Scientist: The target is an EVE domain-containing protein from Pyrobaculum.

Target sequence: MYLLFKGRLANFSHSLLDYLERRSALIRRFLPGVFLWGASRRNSLLQEGAHVFLYVAKEVGFPGGVVLYGVLQKPEELLEKYWPEGEWPILLPIKVERLAPGVAESPLDPSRWRPVTLAQLQQIGVRVLPSPAQPLPEEKAKALLSLLR

Starting minibinder: SRLERIFKDFRDFFRDLRRALRYVLQQSQERAAAGPAAEASPAGAEEAADDEMYLEMVLQEFRDIVQELIRELQ

Predicted complex (target, then binder):
Amino acid sequence: MYLLFKGRLANFSHSLLDYLERRSALIRRFLPGVFLWGASRRNSLLQEGAHVFLYVAKEVGFPGGVVLYGVLQKPEELLEKYWPEGEWPILLPIKVERLAPGVAESPLDPSRWRPVTLAQLQQIGVRVLPSPAQPLPEEKAKALLSLLR
Amino acid sequence: SRLERIFKDFRDFFRDLRRALRYVLQQSQERAAAGPAAEASPAGAEEAADDEMYLEMVLQEFRDIVQELIRELQ
């Protein structure tokens, strides 16, 4: 199963820094290489082993696009506030397989990242729907993966 | 409690359903305004299918919440 997750830059940046620096008590419960994401509630799409892409919305200084690909680990209840924006009681640990160019090298400067942009997604026939998790057909997911270098 | 969380999930679901319906309606109106040829095109048909999938996915979330409620009441 392939899913497109969506989020905002502030929450992604928080998870990214913790993934790289591993300072939080929460991330230290997971192996190196795990990135922490969140959901507002459980649903049947959020299964361990799902292939996931993470789309971060456009903001000042960041054009928007897909910045991460990985494999979803077992979802857990989260009883603490971890992200700066919103409430996310379901923890979604992701074993990271790829990051967009620039993300790991310049984590504090989104203007240097090279995400798979909305324009590129449209070229391969992927529309970004308002859902927090969106199924992708396998052929489109593989095209997206080839763009995420 | 778990029951309080489940009822919050129902409230949040109805907000999400309203958002999904507004989105799909707006997209349908935009496709119609683009004209019959554009609406019937392969791209227009694919957009309509995506929008239907989005609504189906939101409705599946409702079924999941109901399942969780049933498990809690047993």

Every structure and binding effect here comes from computation, not from experiment.

True or false: the binder swaps Tyr54Gln/Met57Phe/Asp64Glu would boost affinity for the target.

Colleague: False; predicted affinity drops sharply. All three sit on binder helix 3. Originally, Tyr54 rests against the target's Pro130 and Ser131, Met57 lies against its Leu45 and Pro135, and Asp64 grazes its Asn43 and Ser44. The candidate cannot be placed reliably on the target, and no single swap can be blamed. The starting design remains our template, the one each candidate builds on.

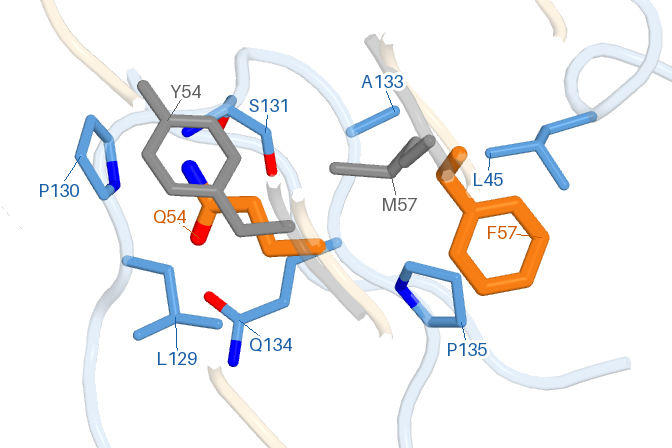
Tyr54Gln/Met57Phe, with old side chains in gray, new ones in orange, and target residues including Leu45, Pro130, Ser131 and Pro135 in blue. The close-ups each come from a single predicted structure, whose polar contacts are dashed; the text follows the consensus of the predictions, so the two can differ.

Scientist: Tell me whether Tyr54Gln alone affects binding.

Colleague: It seems to: modelled binding weakens greatly, again without a trustworthy pose. The binder's tyrosine offers a broad ring to the target loop at Pro130 and Ser131. Aromatic rings pair well with proline, and a flexible, polar glutamine probably cannot replace that surface. Tyr54 stays.

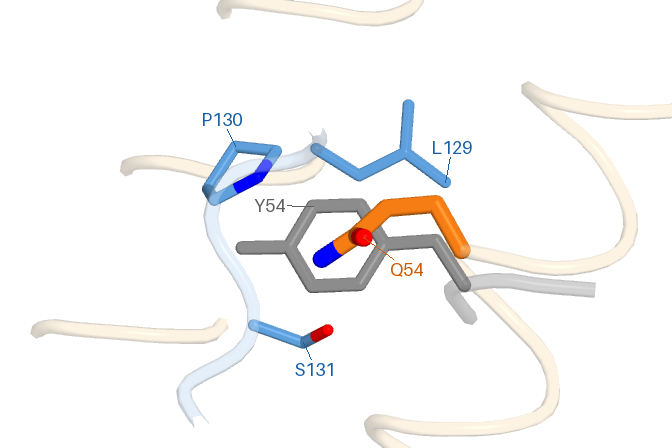
Tyr54Gln beside target Leu129, Pro130 and Ser131.

Scientist: Claim: the Asp12Ser/Val24Ile/Asp64Glu candidate and the template bind about equally. True or false?

Colleague: False; the candidate is predicted to bind better, and becomes the template. On binder helix 1, Asp12 only brushes target Arg41, whereas Ser12 hydrogen-bonds to it. The binder's longer Glu64 reaches target Ser44 for a hydrogen bond, while binder position 24 has no lasting contact either way.

Elsewhere, binder Arg19 meets target Pro130, and binder Tyr54 adds packing against target Leu129 and a hydrogen bond to the Ser131 backbone. Binder Glu46 loses its salt bridge to target Lys140. The new hydrogen bonds plausibly help, but the credit cannot be divided among the swaps.

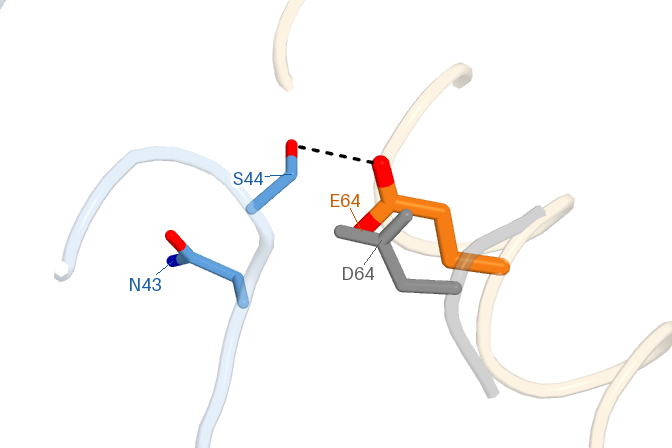
Asp64Glu beside target Asn43 and Ser44.

Scientist: Might Gln27Arg/Glu61Gln/Gln67Arg be expected to bind more poorly?

Colleague: Yes, poorer binding is expected, so the template stands. Binder Gln27 skims target Arg127, and arginine there brings like charges together. On binder helix 3, Glu61 has a salt bridge to target Arg41 and a hydrogen bond to target Asn43; Gln61 just hydrogen-bonds to Arg41. Binder position 67 stays out of steady contact.

Binder Glu46 and Glu47 gain salt bridges to target Lys140 and Arg127, but binder Tyr54 loses its backbone bond. Repulsion at position 27 may contribute, though it isn't isolated.

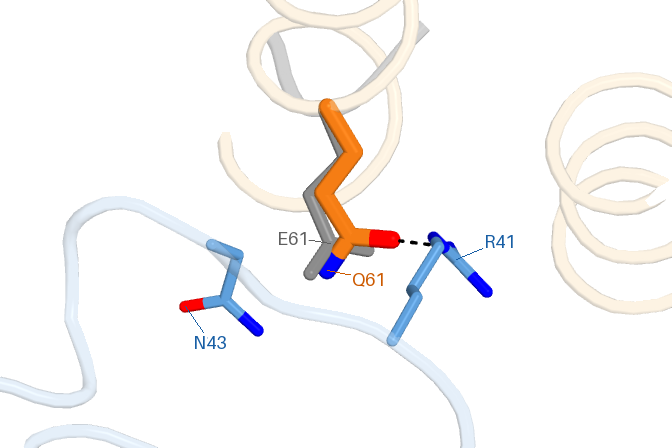
Glu61Gln beside target Arg41 and Asn43.

Scientist: With Lys8Arg, would the binder hold the target more firmly?

Colleague: Yes, more firmly in the prediction, and the swap joins the template. Lys8, on binder helix 1, has no persistent partner on the target, whereas Arg8 lies against target Pro89. Arginine's flat guanidinium group probably offers the proline ring a better surface than lysine's tip does. The gain comes although binder Arg19 slips off target Pro130.

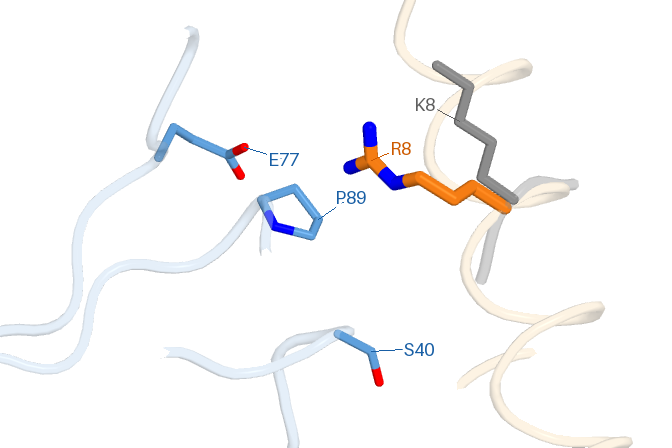
Lys8Arg with target Ser40, Glu77 and Pro89.

Scientist: Does Asp50Glu/Tyr54Pro reduce the binder's affinity?

Colleague: Yes, it greatly reduces computed affinity, and neither swap is kept. In the template, binder Asp50 hardly reaches target Arg127, while binder Tyr54 covers target Leu129, Pro130 and Ser131. No dependable pose emerges for the candidate. Proline removes the aromatic ring and tends to break helices, so given the Tyr54Gln result, it is the likelier culprit.

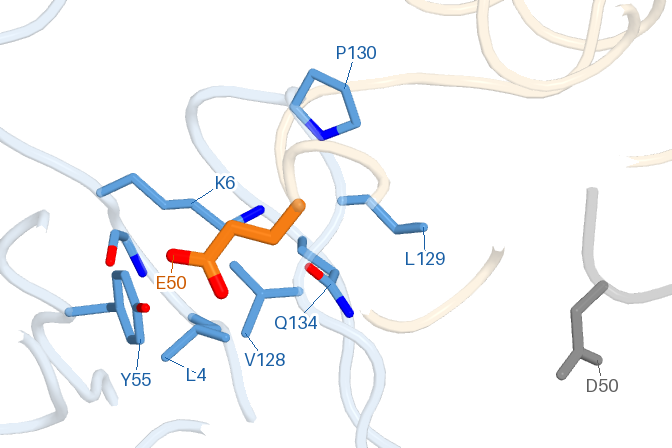
Asp50Glu, with the candidate laid onto the template's pose, near target residues including Val128, Leu129 and Pro130.

Scientist: True or false: Phe13Glu would boost affinity.

Colleague: False; predicted affinity goes down, and Phe13 stays. This helix 1 residue of the binder only grazes target Arg41, while glutamate lies against it and forms a salt bridge. However, binder Asp9 loses its contact with that arginine, and binder Glu61 and Glu64 lose their hydrogen bonds to target Asn43 and Ser44. The new pairing apparently comes at the expense of the surrounding network.

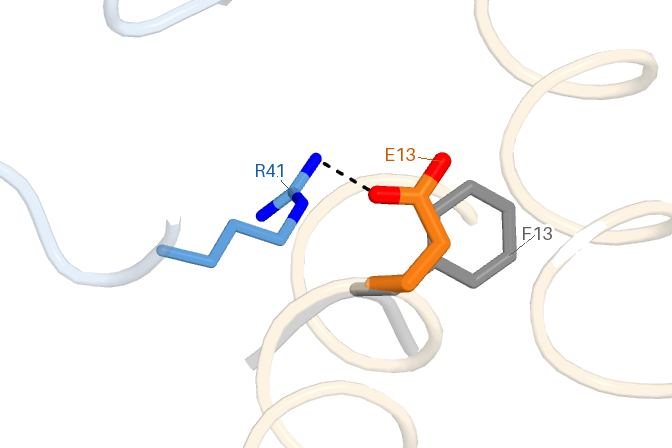
Phe13Glu beside target Arg41.

Scientist: Tell me whether Asp16Ile affects binding.

Colleague: It seems to: modelled binding is far weaker, so the swap is dropped. Asp16, on binder helix 1, forms a salt bridge with target Arg41 and nestles against target Pro132. Isoleucine holds neither. Binder Ser12 also loses its bond to Arg41, and binder Tyr54 loses part of its grip. New contacts, including a salt bridge from binder Asp50 to target Arg127, don't compensate. That suggests the aspartate anchors the interface.

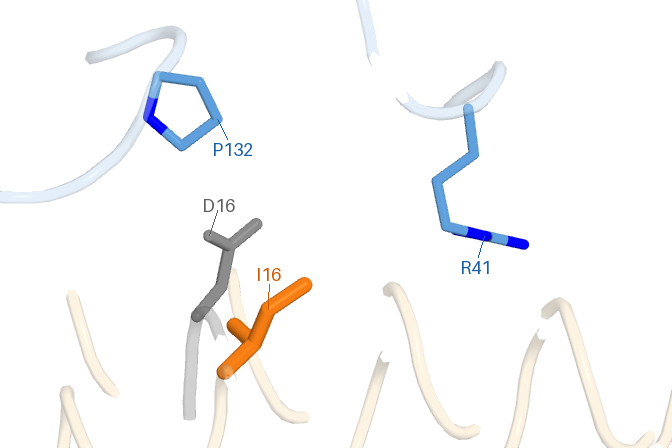
Asp16Ile with target Arg41 and Pro132.

Scientist: Claim: Asp9Gly/Glu47Gln/Ile65Ala binds about as well as the template. True or false?

Colleague: False; it is predicted to bind far worse and is set aside. Binder Asp9 leans on target Arg41, which glycine scarcely reaches, and Ala65 loses the light touch that binder Ile65 has there. Binder Gln47 preserves glutamate's packing and backbone hydrogen bond with target Arg127, but binder Tyr54 loses its bond to target Ser131. Thinner packing around Arg41 and a helix loosened by glycine are both possible causes.

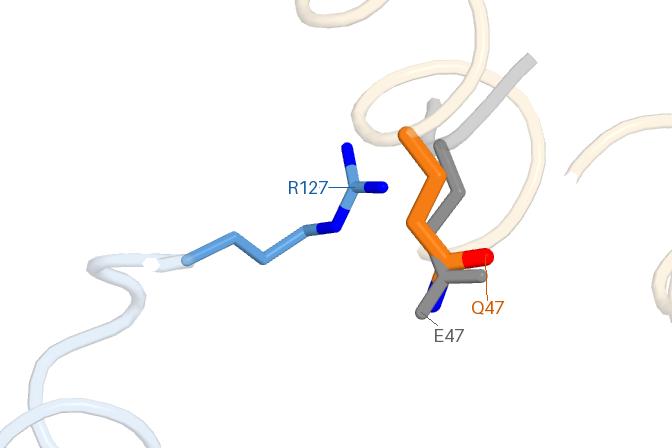
Glu47Gln beside target Arg127.

Scientist: Might Phe13Gln be expected to bind more poorly?

Colleague: Yes, poorer binding is expected, and the template keeps Phe13. Glutamine turns a glancing contact with target Arg41 into packing and a hydrogen bond, yet binder Glu64 again loses its bond to target Ser44. Both polar replacements add contact and fare worse, so a hydrophobic side chain here may help hold the binder's helices in place.

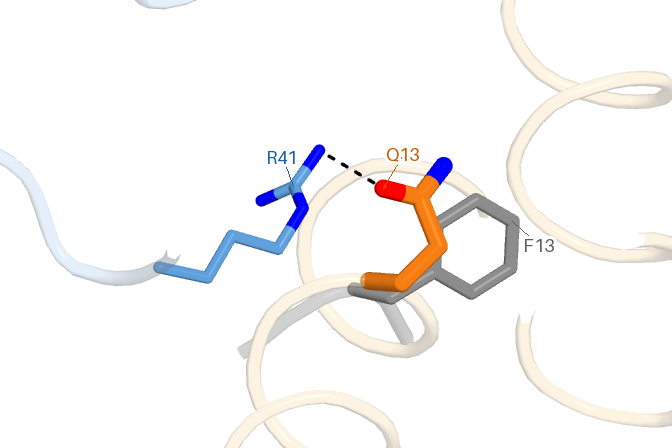
Phe13Gln beside target Arg41.

Scientist: With Gln29Arg/Glu61Gln, would the binder hold on more firmly?

Colleague: Yes, more firmly by prediction, and this becomes the template. Position 29, on binder helix 1, has no stable target contact before or after. Binder Gln61 trades the salt bridge to target Arg41 for a hydrogen bond, and still rests against target Asn43 without bonding to it. Binder Met57 settles against target Leu45, and binder Glu64 against target Ser44.

A closer fit along this loop may explain the gain, though neither swap is tested alone. Glu61Gln also belongs to the earlier losing trio, which casts suspicion on its companions there.

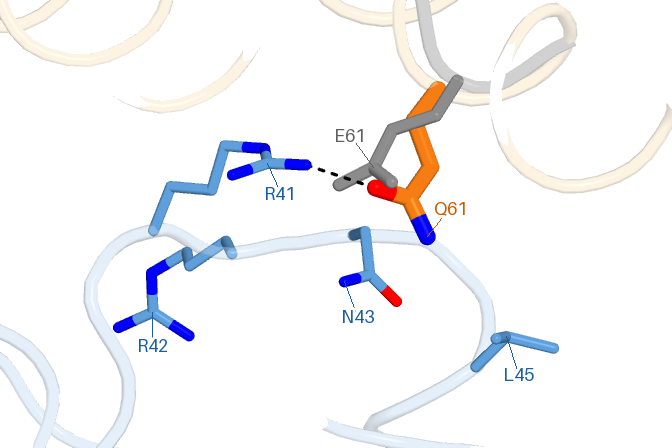
Glu61Gln among target Arg41, Arg42, Asn43 and Leu45.

Scientist: Does Arg19Ala/Gln61Glu reduce affinity?

Colleague: Yes, computed affinity falls steeply, so both swaps are discarded. Arg19, on binder helix 1, touches target Pro130 in the current template, and alanine does too. Binder Glu61 regains its salbridge to target Arg41 and stays against target Asn43. These contacts don't explain so large a loss.

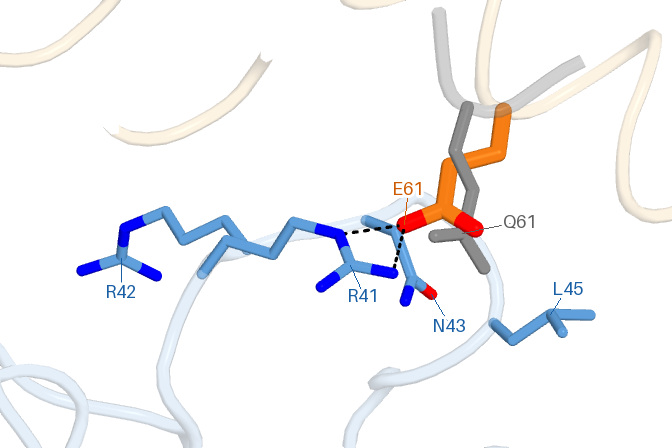
Gln61Glu among target Arg41, Arg42, Asn43 and Leu45.

Scientist: True or false: Glu64Asp would boost affinity.

Colleague: False; predicted affinity goes far down, and Glu64 stays. The binder's glutamate sits against target Ser44 and hydrogen-bonds to its side chain and backbone. Aspartate, one carbon shorter, makes no sustained contact. On the binder's first helix, Arg5, Arg8 and Asp9 also let go of target Glu77, Pro89 and Arg41, respectively. The cost may come from a charge left without a partner and this wider disturbance, more than from the missing bonds themselves.

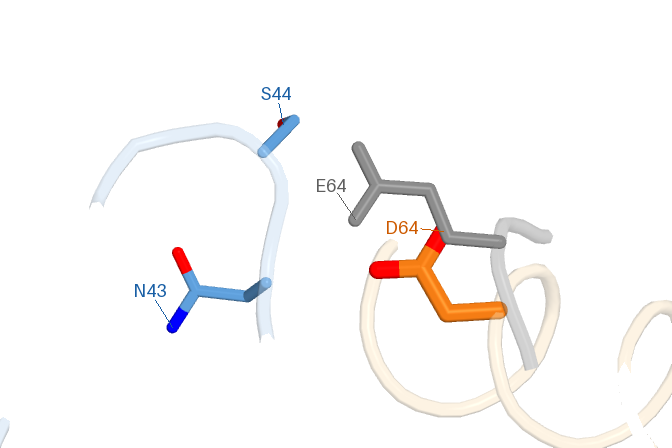
Glu64Asp beside target Asn43 and Ser44.

Scientist: Tell me whether Asp16Asn affects binding.

Colleague: It seems to: modelled binding weakens severely, and the template is unchanged. Asparagine is nearly aspartate's size but neutral, and it keeps neither the salt bridge to target Arg41 nor the contact with target Pro132. Binder Arg8, Asp9 and Ser12 lose contacts as well. Together with Asp16Ile, this points to the negative charge as the important feature.

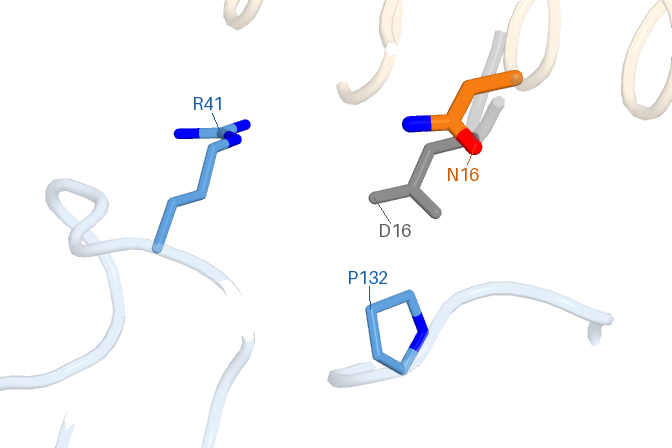
Asp16Asn with target Arg41 and Pro132.

Scientist: Claim: Arg5Pro/Gln61Ser and the template bind about equally. True or false?

Colleague: True, about equally in the prediction, so the template stays. Proline removes binder Arg5's salt bridge to target Glu77, but binder Arg8 takes over that partner. Binder Ser61 keeps a hydrogen bond to target Arg41 while giving up target Asn43, and binder Ser12 gains contacts with target Ser40 and Arg41. These exchanges may balance, and proline is probably easier to accommodate near the start of a helix.

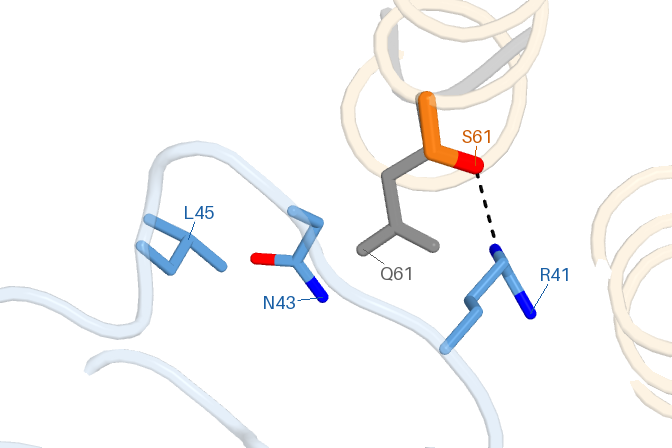
Gln61Ser with target Arg41, Asn43 and Leu45.

Scientist: Might Phe13Val/Glu64Thr be expected to bind more poorly?

Colleague: No; predicted binding is similar, though the pair isn't carried forward. Binder Val13 sits against target Arg41 more fully than phenylalanine does. Binder Thr64 loses glutamate's hold on target Ser44, and binder Arg5 parts from target Glu77. Valine may preserve the hydrophobic character of position 13, and neutral threonine may be less disruptive than aspartate. Alternatively, a gain from one swap could hide a loss from the other.

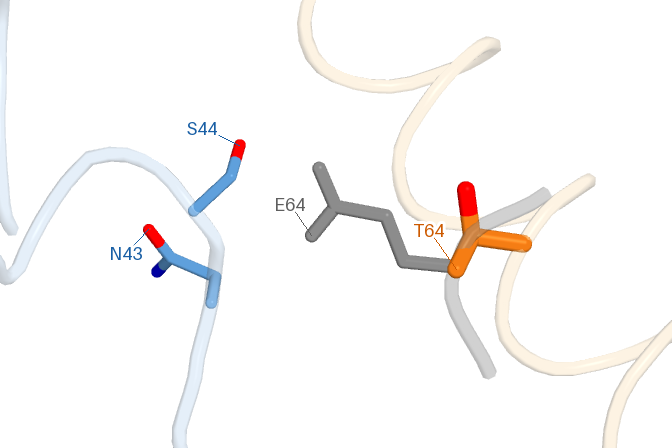
Glu64Thr beside target Asn43 and Ser44.

Scientist: With Arg19Asp, would the binder hold the target more firmly?

Colleague: No, much less firmly in the model, so Arg19 stays. The binder's arginine lies against target Pro130, whereas aspartate finds no steady partner, and binder Glu64 stops packing against target Ser44. Arginine's stem and alanine's methyl group can both meet that proline with nonpolar surface, which a short, charged aspartate probably supplies poorly.

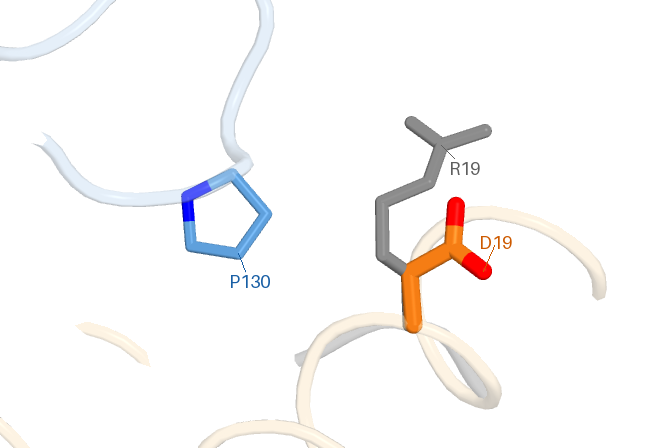
Arg19Asp beside target Pro130.

Scientist: Which design comes out best overall?

Colleague: The template carrying Lys8Arg/Asp12Ser/Val24Ile/Gln29Arg/Glu61Gln/Asp64Glu. It is predicted to bind far better than the starting design, and its interface is modelled with confidence.

Final sequence: SRLERIFRDFRSFFRDLRRALRYILQQSRERAAAGPAAEASPAGAEEAADDEMYLEMVLQQFREIVQELIRELQ

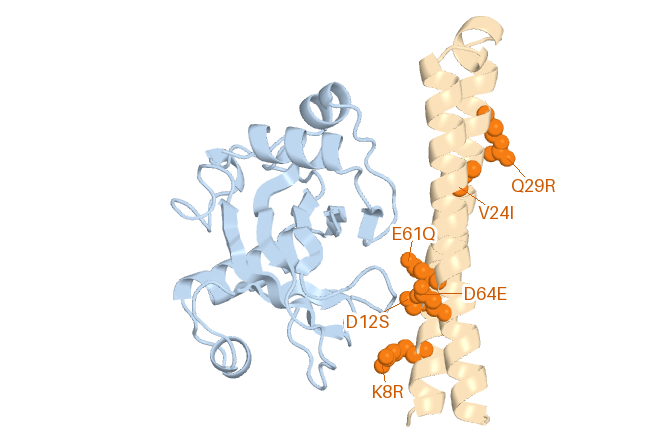
The whole final complex, with the target in pale blue, the binder in pale orange, and side chains that differ from the start as orange spheres.

Scientist: So what does this target want from a binder?

Colleague: The predictions favor gripping two target loops. At the loop around target Arg41, they favor a negatively charged aspartate at binder position 16, supported by binder Asp9 and Ser12. Neutral hydrogen-bonding side chains appear to suit binder position 61, although that evidence comes from combined swaps. At binder position 64, glutamate reaches target Ser44 and does far better than aspartate, while threonine is tolerated alongside Val13.

At the loop around target Pro130, they favor the binder's aromatic Tyr54 and the long side chain of Arg19. Binder Tyr23, Glu47 and Asp51 engage target Arg127, and binder Met57 covers target Leu45 and Pro135, though none of these is tested alone. Off to the side, arginine does better than lysine at binder position 8, against target Pro89.

The predictions argue against removing the binder's ring at 54, neutralizing 16, putting aspartate at 19 or 64, or replacing hydrophobic 13 with glutamate or glutamine. An extra salt bridge to target Arg41 is no assurance of better predicted binding, so judge each new contact together with what happens to its neighbors.